Engineer: The target is a short-chain dehydrogenase from a Gammaproteobacteria bacterium.

Target sequence: MQVKDKRVVVTGAASGIGKALSVAFHNAGAQSVVAVDMNIDGAEETAKDVNGIAVEANVGQEPDIIRVIEKANELSGGIDIFCSNAGIGGVPGFLNVKNEDWQNIWEVNVLSHIFAARNVLPQMLDRGEGYLMSTASAAGLLTQMAPQDIQ

Starting minibinder: SLRRLAADAFERVLAELSDPRVRRFLRSGFSLHLEALERAPDDPDSRKPRYTARLPDEGGVQMHVILVSFEDSDDPKVEITEDEDGRLVITVS

All structures and outcomes here are computed predictions, and none is measured.

Does the pair p.Phe70Leu and p.Pro76Tyr leave the binder's affinity intact?

Analyst: Yes, predicted affinity is intact. Both sit in a binder loop. Phe70 rests against target Ala139, whereas leucine only grazes target Ile17. Tyr76 keeps the proline's contact with target Ile17 but loses Gly16. The binder also shifts its pose, trading contacts elsewhere. The starting sequence remains the best design so far.

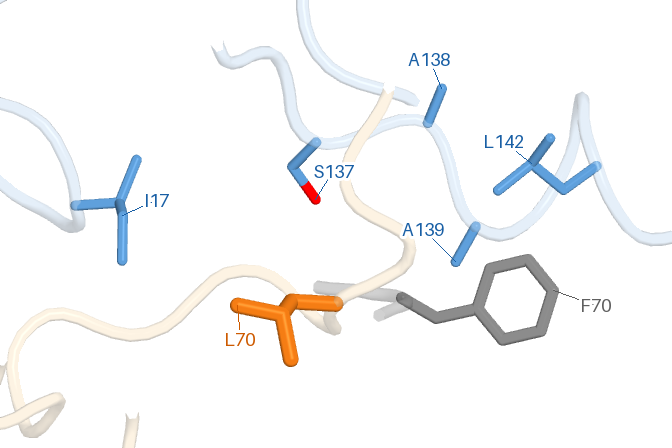
Binder p.Phe70Leu near target Ile17 and Ala139, with the old side chain gray, the new one orange and target residues blue. Here and below, any dashes link polar atoms that lie close in one sampled model; the text goes by what most predictions agree on, which may be fewer bonds.

Engineer: Could p.His33Asn with p.Leu67Ile weaken the interaction with the target?

Analyst: Unlikely; it is predicted to stay similar. His33, in the binder's second helix, brushes target His113, Ser134 and Ala136, while asparagine makes no lasting contact. On the binder's second strand, position 67 trades target Ala136 for Ala138. Little packing seems to be at stake, and neither substitution is kept.

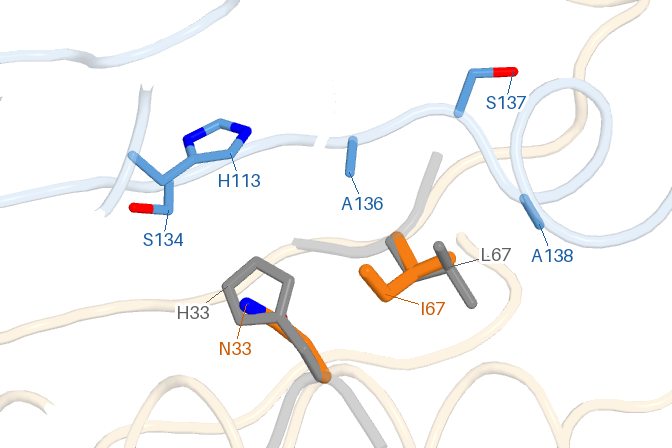
Binder p.Leu67Ile and p.His33Asn with target His113, Ser134, Ala136 and Ala138.

Engineer: Were the binder to carry p.Leu2Gly and p.Ile80Met, how would it fare against the best design so far?

Analyst: Likely on par, by prediction. Glycine removes the side chain with which the binder's first helix meets target Gln144. On the third strand, methionine covers target Ala24 and Phe25 as isoleucine does, suggesting that either hydrophobic shape suits this patch. The pair is set aside.

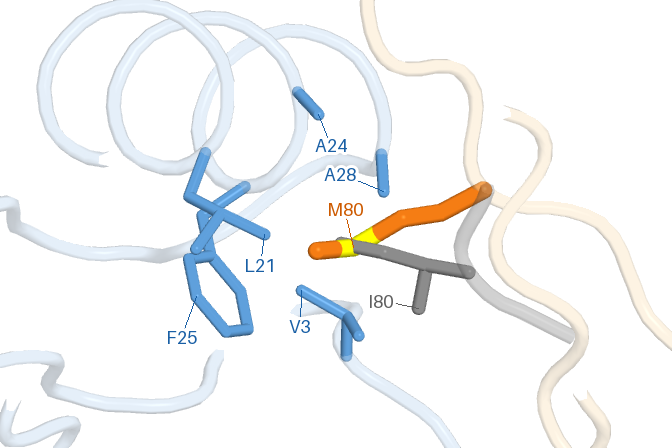
Binder p.Ile80Met with target Val3, Leu21, Ala24 and Phe25.

Engineer: Weaker or stronger: the binder with p.Glu58Gln and p.Glu82Ile?

Analyst: Neither, as modelled. Binder loop position 58 only skims target Leu125, charged or not. On the third strand, Glu82 hydrogen-bonds to the backbone of target Met1. An isoleucine side chain cannot do that and lies against target Gln2 instead, perhaps an even trade. Neither is carried forward.

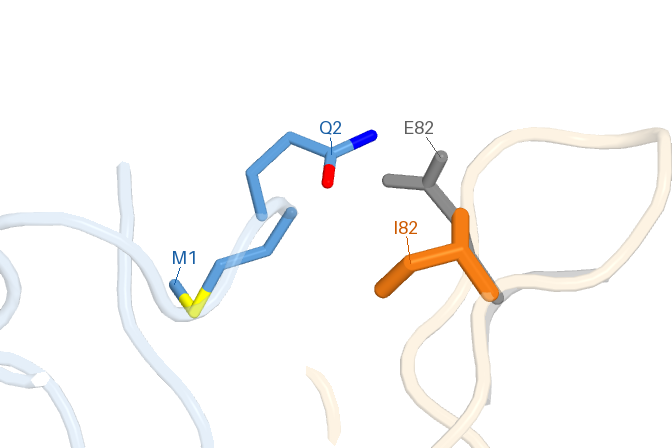
Binder p.Glu82Ile beside target Met1 and Gln2.

Engineer: Does affinity stay intact with p.Arg50Ala and p.Val61Leu?

Analyst: No, predicted affinity drops. Binder loop position 50 has no stable target contact either way. Val61, on the second strand, fits against target Met124, Leu125 and Gly130. Leucine also reaches target Leu121, but the pose shifts, and binder Ile66 and Leu67 lose their packing with target Met133 and Ala136, respectively. The extra bulk may displace the strand, though losing the arginine could matter too. Both are discarded.

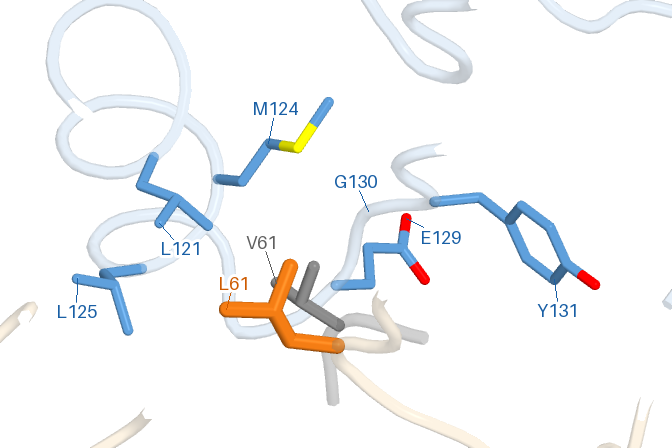
Binder p.Val61Leu among target Leu121, Met124, Leu125 and Gly130.

Engineer: Could p.Ala6Leu with p.Leu17Thr weaken the interaction?

Analyst: Unlikely; the pair is expected to strengthen it. In the binder's first helix, Ala6 touches target Trp106, while leucine spans both Trp106 and Val110. In the following loop, Thr17 preserves the packing against target Arg118 and adds a hydrogen bond to it. Burying more hydrophobic surface and giving the arginine a polar partner could each help, but their shares cannot be separated. This candidate becomes the best design so far.

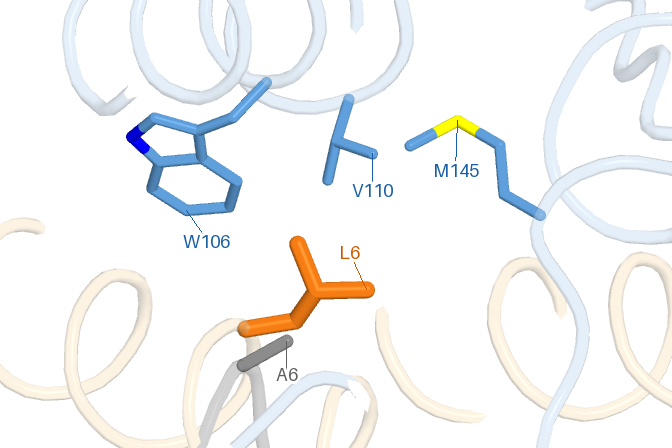
Binder p.Ala6Leu with target Trp106, Val110 and Met145.

Engineer: Were that design to carry p.Val65Gly and p.Ile90Tyr, how would it fare?

Analyst: Likely worse, the predictions say. Binder Val65 lightly touches target Ser134 and Ala136, and glycine retains only a slight touch on Ser134. Its flexibility may loosen the second strand, which pairs with the target's backbone. On the fourth strand, Ile90 nestles against target Phe25, Tyr131 and Met133. Tyrosine meets target Leu21 and Met133 and hydrogen-bonds to Tyr131, but leaves Phe25, so its polar-tipped ring may fit less well. Either could be responsible, and both are dropped.

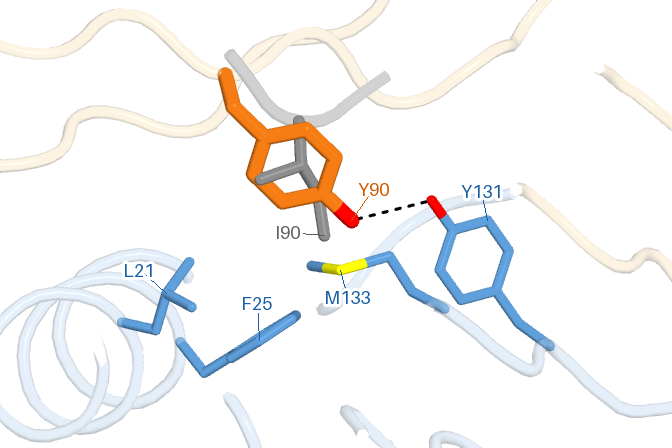
Binder p.Ile90Tyr among target Leu21, Phe25, Tyr131 and Met133.

Engineer: Weaker or stronger: the candidate with p.Arg21Lys and p.Leu88Phe?

Analyst: Neither, by prediction. Arg21, in the binder's second helix, lies against target Leu125 and forms a salt bridge with Asp126; lysine loses the bridge and most of that packing. On the fourth strand, Phe88 keeps target Val3 and Tyr131 and adds Met1, Gln2, Phe25 and Ile81. It also takes over binder Gly86's backbone hydrogen bond to target Met1. Gain and loss may cancel, and neither is adopted.

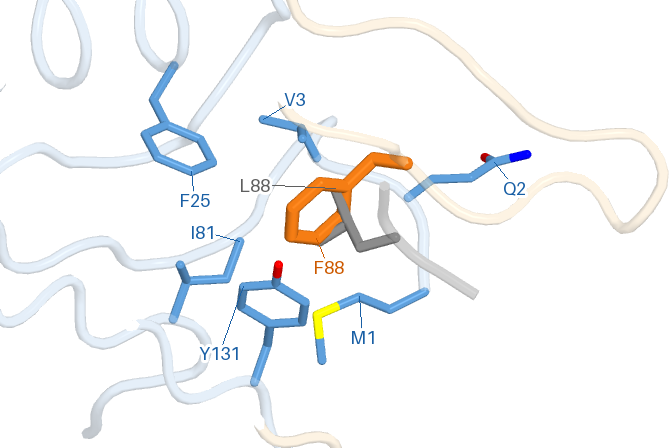
Binder p.Leu88Phe with target Met1, Gln2, Val3, Phe25, Ile81 and Tyr131.

Engineer: Do p.Gly29Leu and p.His64Gln leave affinity intact?

Analyst: Predicted affinity actually increases. Gly29, in the binder's second helix, has no lasting target contact, whereas leucine reaches target Ile114 and generally favors a helix more. On the second strand, Gln64 gives up histidine's packing against target Tyr131 but keeps the hydrogen bond to it, along with backbone bonds to target Leu132 and Ser134. The new hydrophobic contact is a plausible explanation, although neither substitution appears alone. Both join the best design so far.

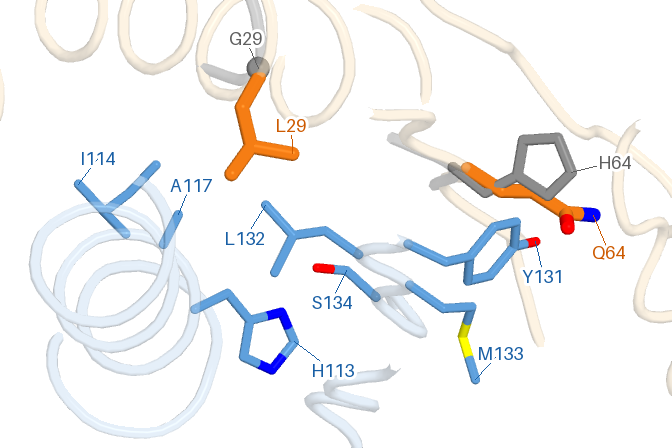
Binder p.His64Gln and p.Gly29Leu with target Ile114, Tyr131, Leu132 and Ser134.

Engineer: Could p.Leu37Arg with p.Phe70Pro weaken the interaction?

Analyst: Unlikely; modelled binding stays similar. Position 37, in the binder's second helix, contacts target Leu141 with either residue, perhaps because arginine's long aliphatic stem can stand in for leucine. In the loop, Pro70 sits more snugly against target Ala139 than phenylalanine does here. That and some added packing elsewhere bring no clear benefit, so the pair is left out.

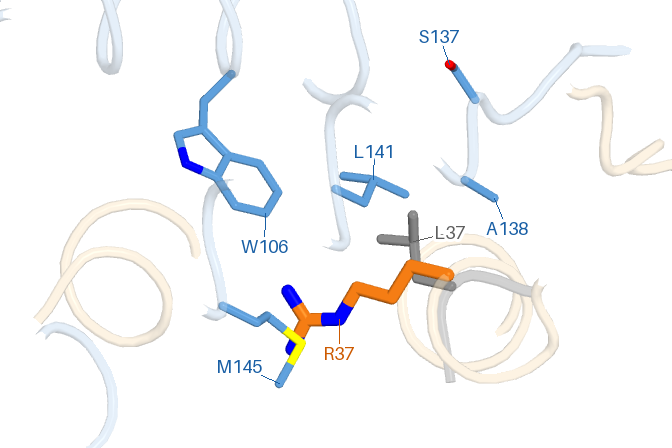
Binder p.Leu37Arg near target Trp106, Ser137 and Leu141.

Engineer: Were the binder to carry p.Ala9Arg and p.Ser73Thr, how would it compare?

Analyst: It is predicted to be on par with the best design so far. Ala9, in the binder's first helix, has no steady partner, while arginine reaches target Leu111, a nonpolar residue that offers its charge nothing. Binder loop position 73 just grazes target Gly16 as serine or threonine. Neither is retained.

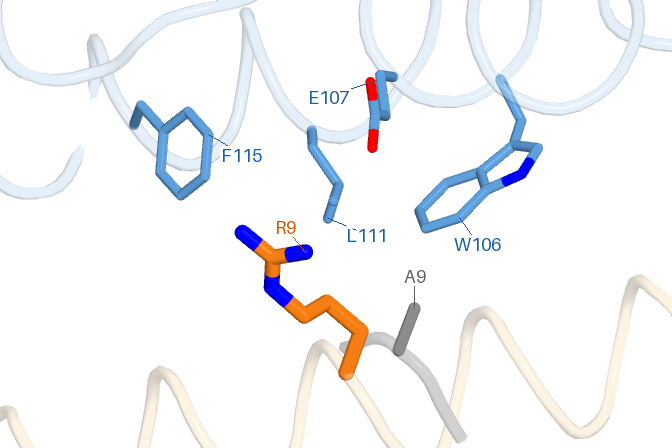
Binder p.Ala9Arg near target Glu107, Leu111 and Phe115.

Engineer: Weaker or stronger: the binder with p.Ser1Tyr and p.Leu88Met?

Analyst: Much weaker, as predicted. At the binder's tip, Ser1 has no stable contact and tyrosine merely brushes target Asp149. On the fourth strand, Met88 loses target Val3, adds Phe25 and Ile81, and keeps Tyr131, now with a backbone hydrogen bond. Elsewhere, binder Glu16 approaches the like charge of target Glu62, and binder Val68 loses target Thr135. These changes do not readily explain so large a drop. The candidate is rejected.

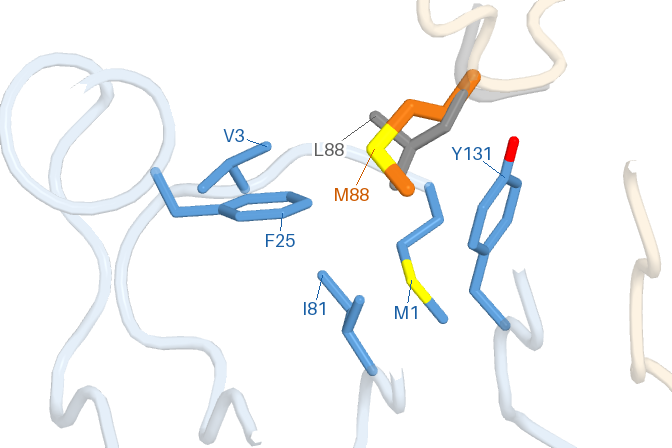
Binder p.Leu88Met among target Val3, Phe25, Ile81 and Tyr131.

Engineer: Does affinity remain intact with p.Leu6Lys and p.Phe10Asp?

Analyst: No, computed affinity drops. In the binder's first helix, Leu6 covers target Trp106 and Val110, and Phe10 covers target Ile114. Lysine and aspartate hardly touch Trp106 and Ile114, respectively, and binder Leu29 also loses target Ile114. Charged groups are costly to remove from water, which probably makes them poor partners for this hydrophobic face. Leu6 and Phe10 stay in the binder.

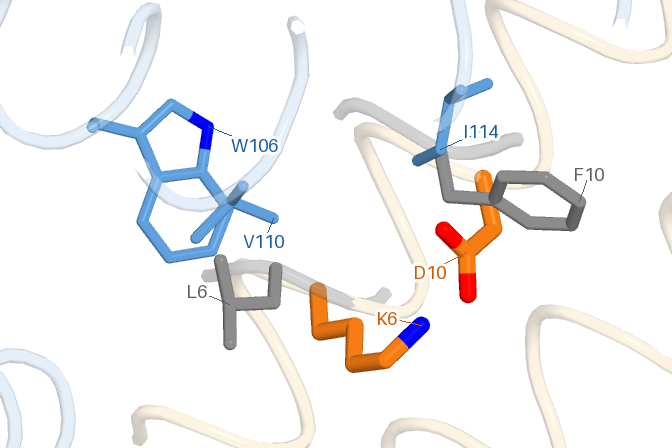
Binder p.Leu6Lys and p.Phe10Asp facing target Trp106, Val110 and Ile114.

Engineer: Could p.Leu26Ala with p.Val78Ala weaken the interaction?

Analyst: Yes, the pair is predicted to weaken it. Leu26, in the binder's second helix, lies across target Ile114, Ala117 and Arg118, while alanine scarcely reaches Ile114. On the third strand, Ala78 keeps target Ala20 and Leu21 but loses Ala24. The binder's first helix sheds contacts too, although its second gains others. The shorter side chains probably leave gaps at one or both sites, and neither is kept.

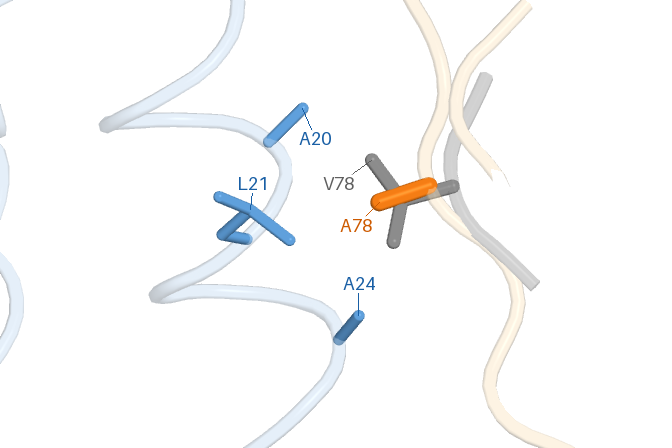
Binder p.Val78Ala beside target Ala20, Leu21 and Ala24.

Engineer: Were the binder to carry p.Val65Ile and p.Leu67Arg, how would it fare?

Analyst: Likely better than the best design so far, by prediction. Both lie on the binder's second strand, and their own contacts do not explain the gain. Ile65 skims target Ser134 and Ala136 as valine does, and Arg67 swaps leucine's packing against target Ala136 for light touches on Ala136 and Ala138. The benefit may be indirect: binder His33 now settles against target Ala136, and binder Leu37 against target Ala136 and Ser137. Both substitutions are carried forward.

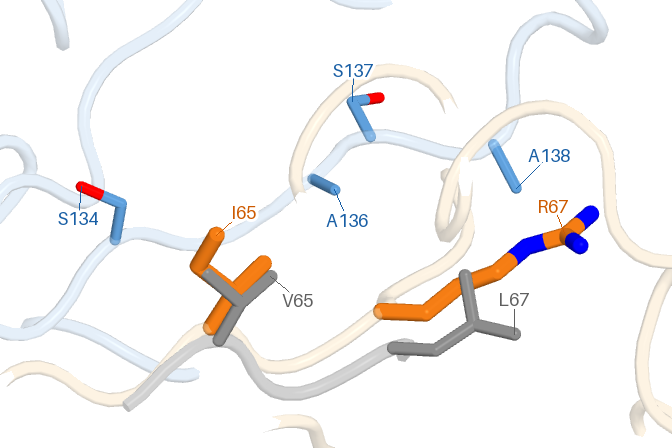
Binder p.Leu67Arg and p.Val65Ile with target Ser134, Ala136, Ser137 and Ala138.

Engineer: Which design is best overall?

Analyst: The one combining p.Ala6Leu, p.Leu17Thr, p.Gly29Leu, p.His64Gln, p.Val65Ile and p.Leu67Arg. It is predicted to be far better than the start, with a confidently modelled interface.

Its sequence: SLRRLLADAFERVLAETSDPRVRRFLRSLFSLHLEALERAPDDPDSRKPRYTARLPDEGGVQMQIIRVSFEDSDDPKVEITEDEDGRLVITVS

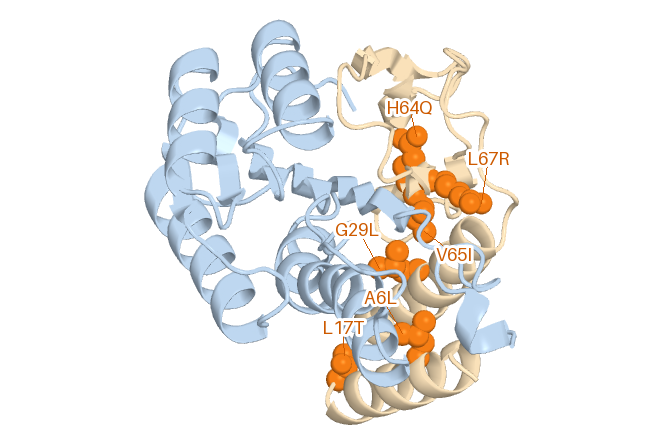
The whole final complex, with the target pale blue, the binder pale orange and side chains that differ from the start as orange spheres.

Engineer: What does this target want from a binder?

Analyst: The predictions favor a paired strand flanked by hydrophobic packing. Binder positions 60, 62, 64, 66 and 68 form backbone hydrogen bonds along target Gly130 to Ala136, and binder Gln64 also hydrogen-bonds to target Tyr131. Within that binder strand, Ile65 and Arg67 are favored as a pair.

On one flank, the target helix bearing Trp106, Val110 and Ile114 suits sizeable nonpolar side chains at binder positions 6, 10, 26 and 29. Polar partners sit further along: binder Thr17 and Glu16 engage target Arg118, and binder Arg21 pairs with target Asp126. On the other flank, binder Val78, Ile80, Leu88 and Ile90 together cover target Leu21, Ala24, Phe25 and Tyr131.

The predictions disfavor charges at binder positions 6 and 10, and alanines at 26 and 78. They also suggest caution with leucine at 61, glycine at 65, tyrosine at 90, and especially tyrosine at 1 with methionine at 88, though each is seen only as part of a pair. Binder loop positions 58, 70, 73 and 76 tolerate the substitutions tried, and added contacts alone do not ensure better predicted binding.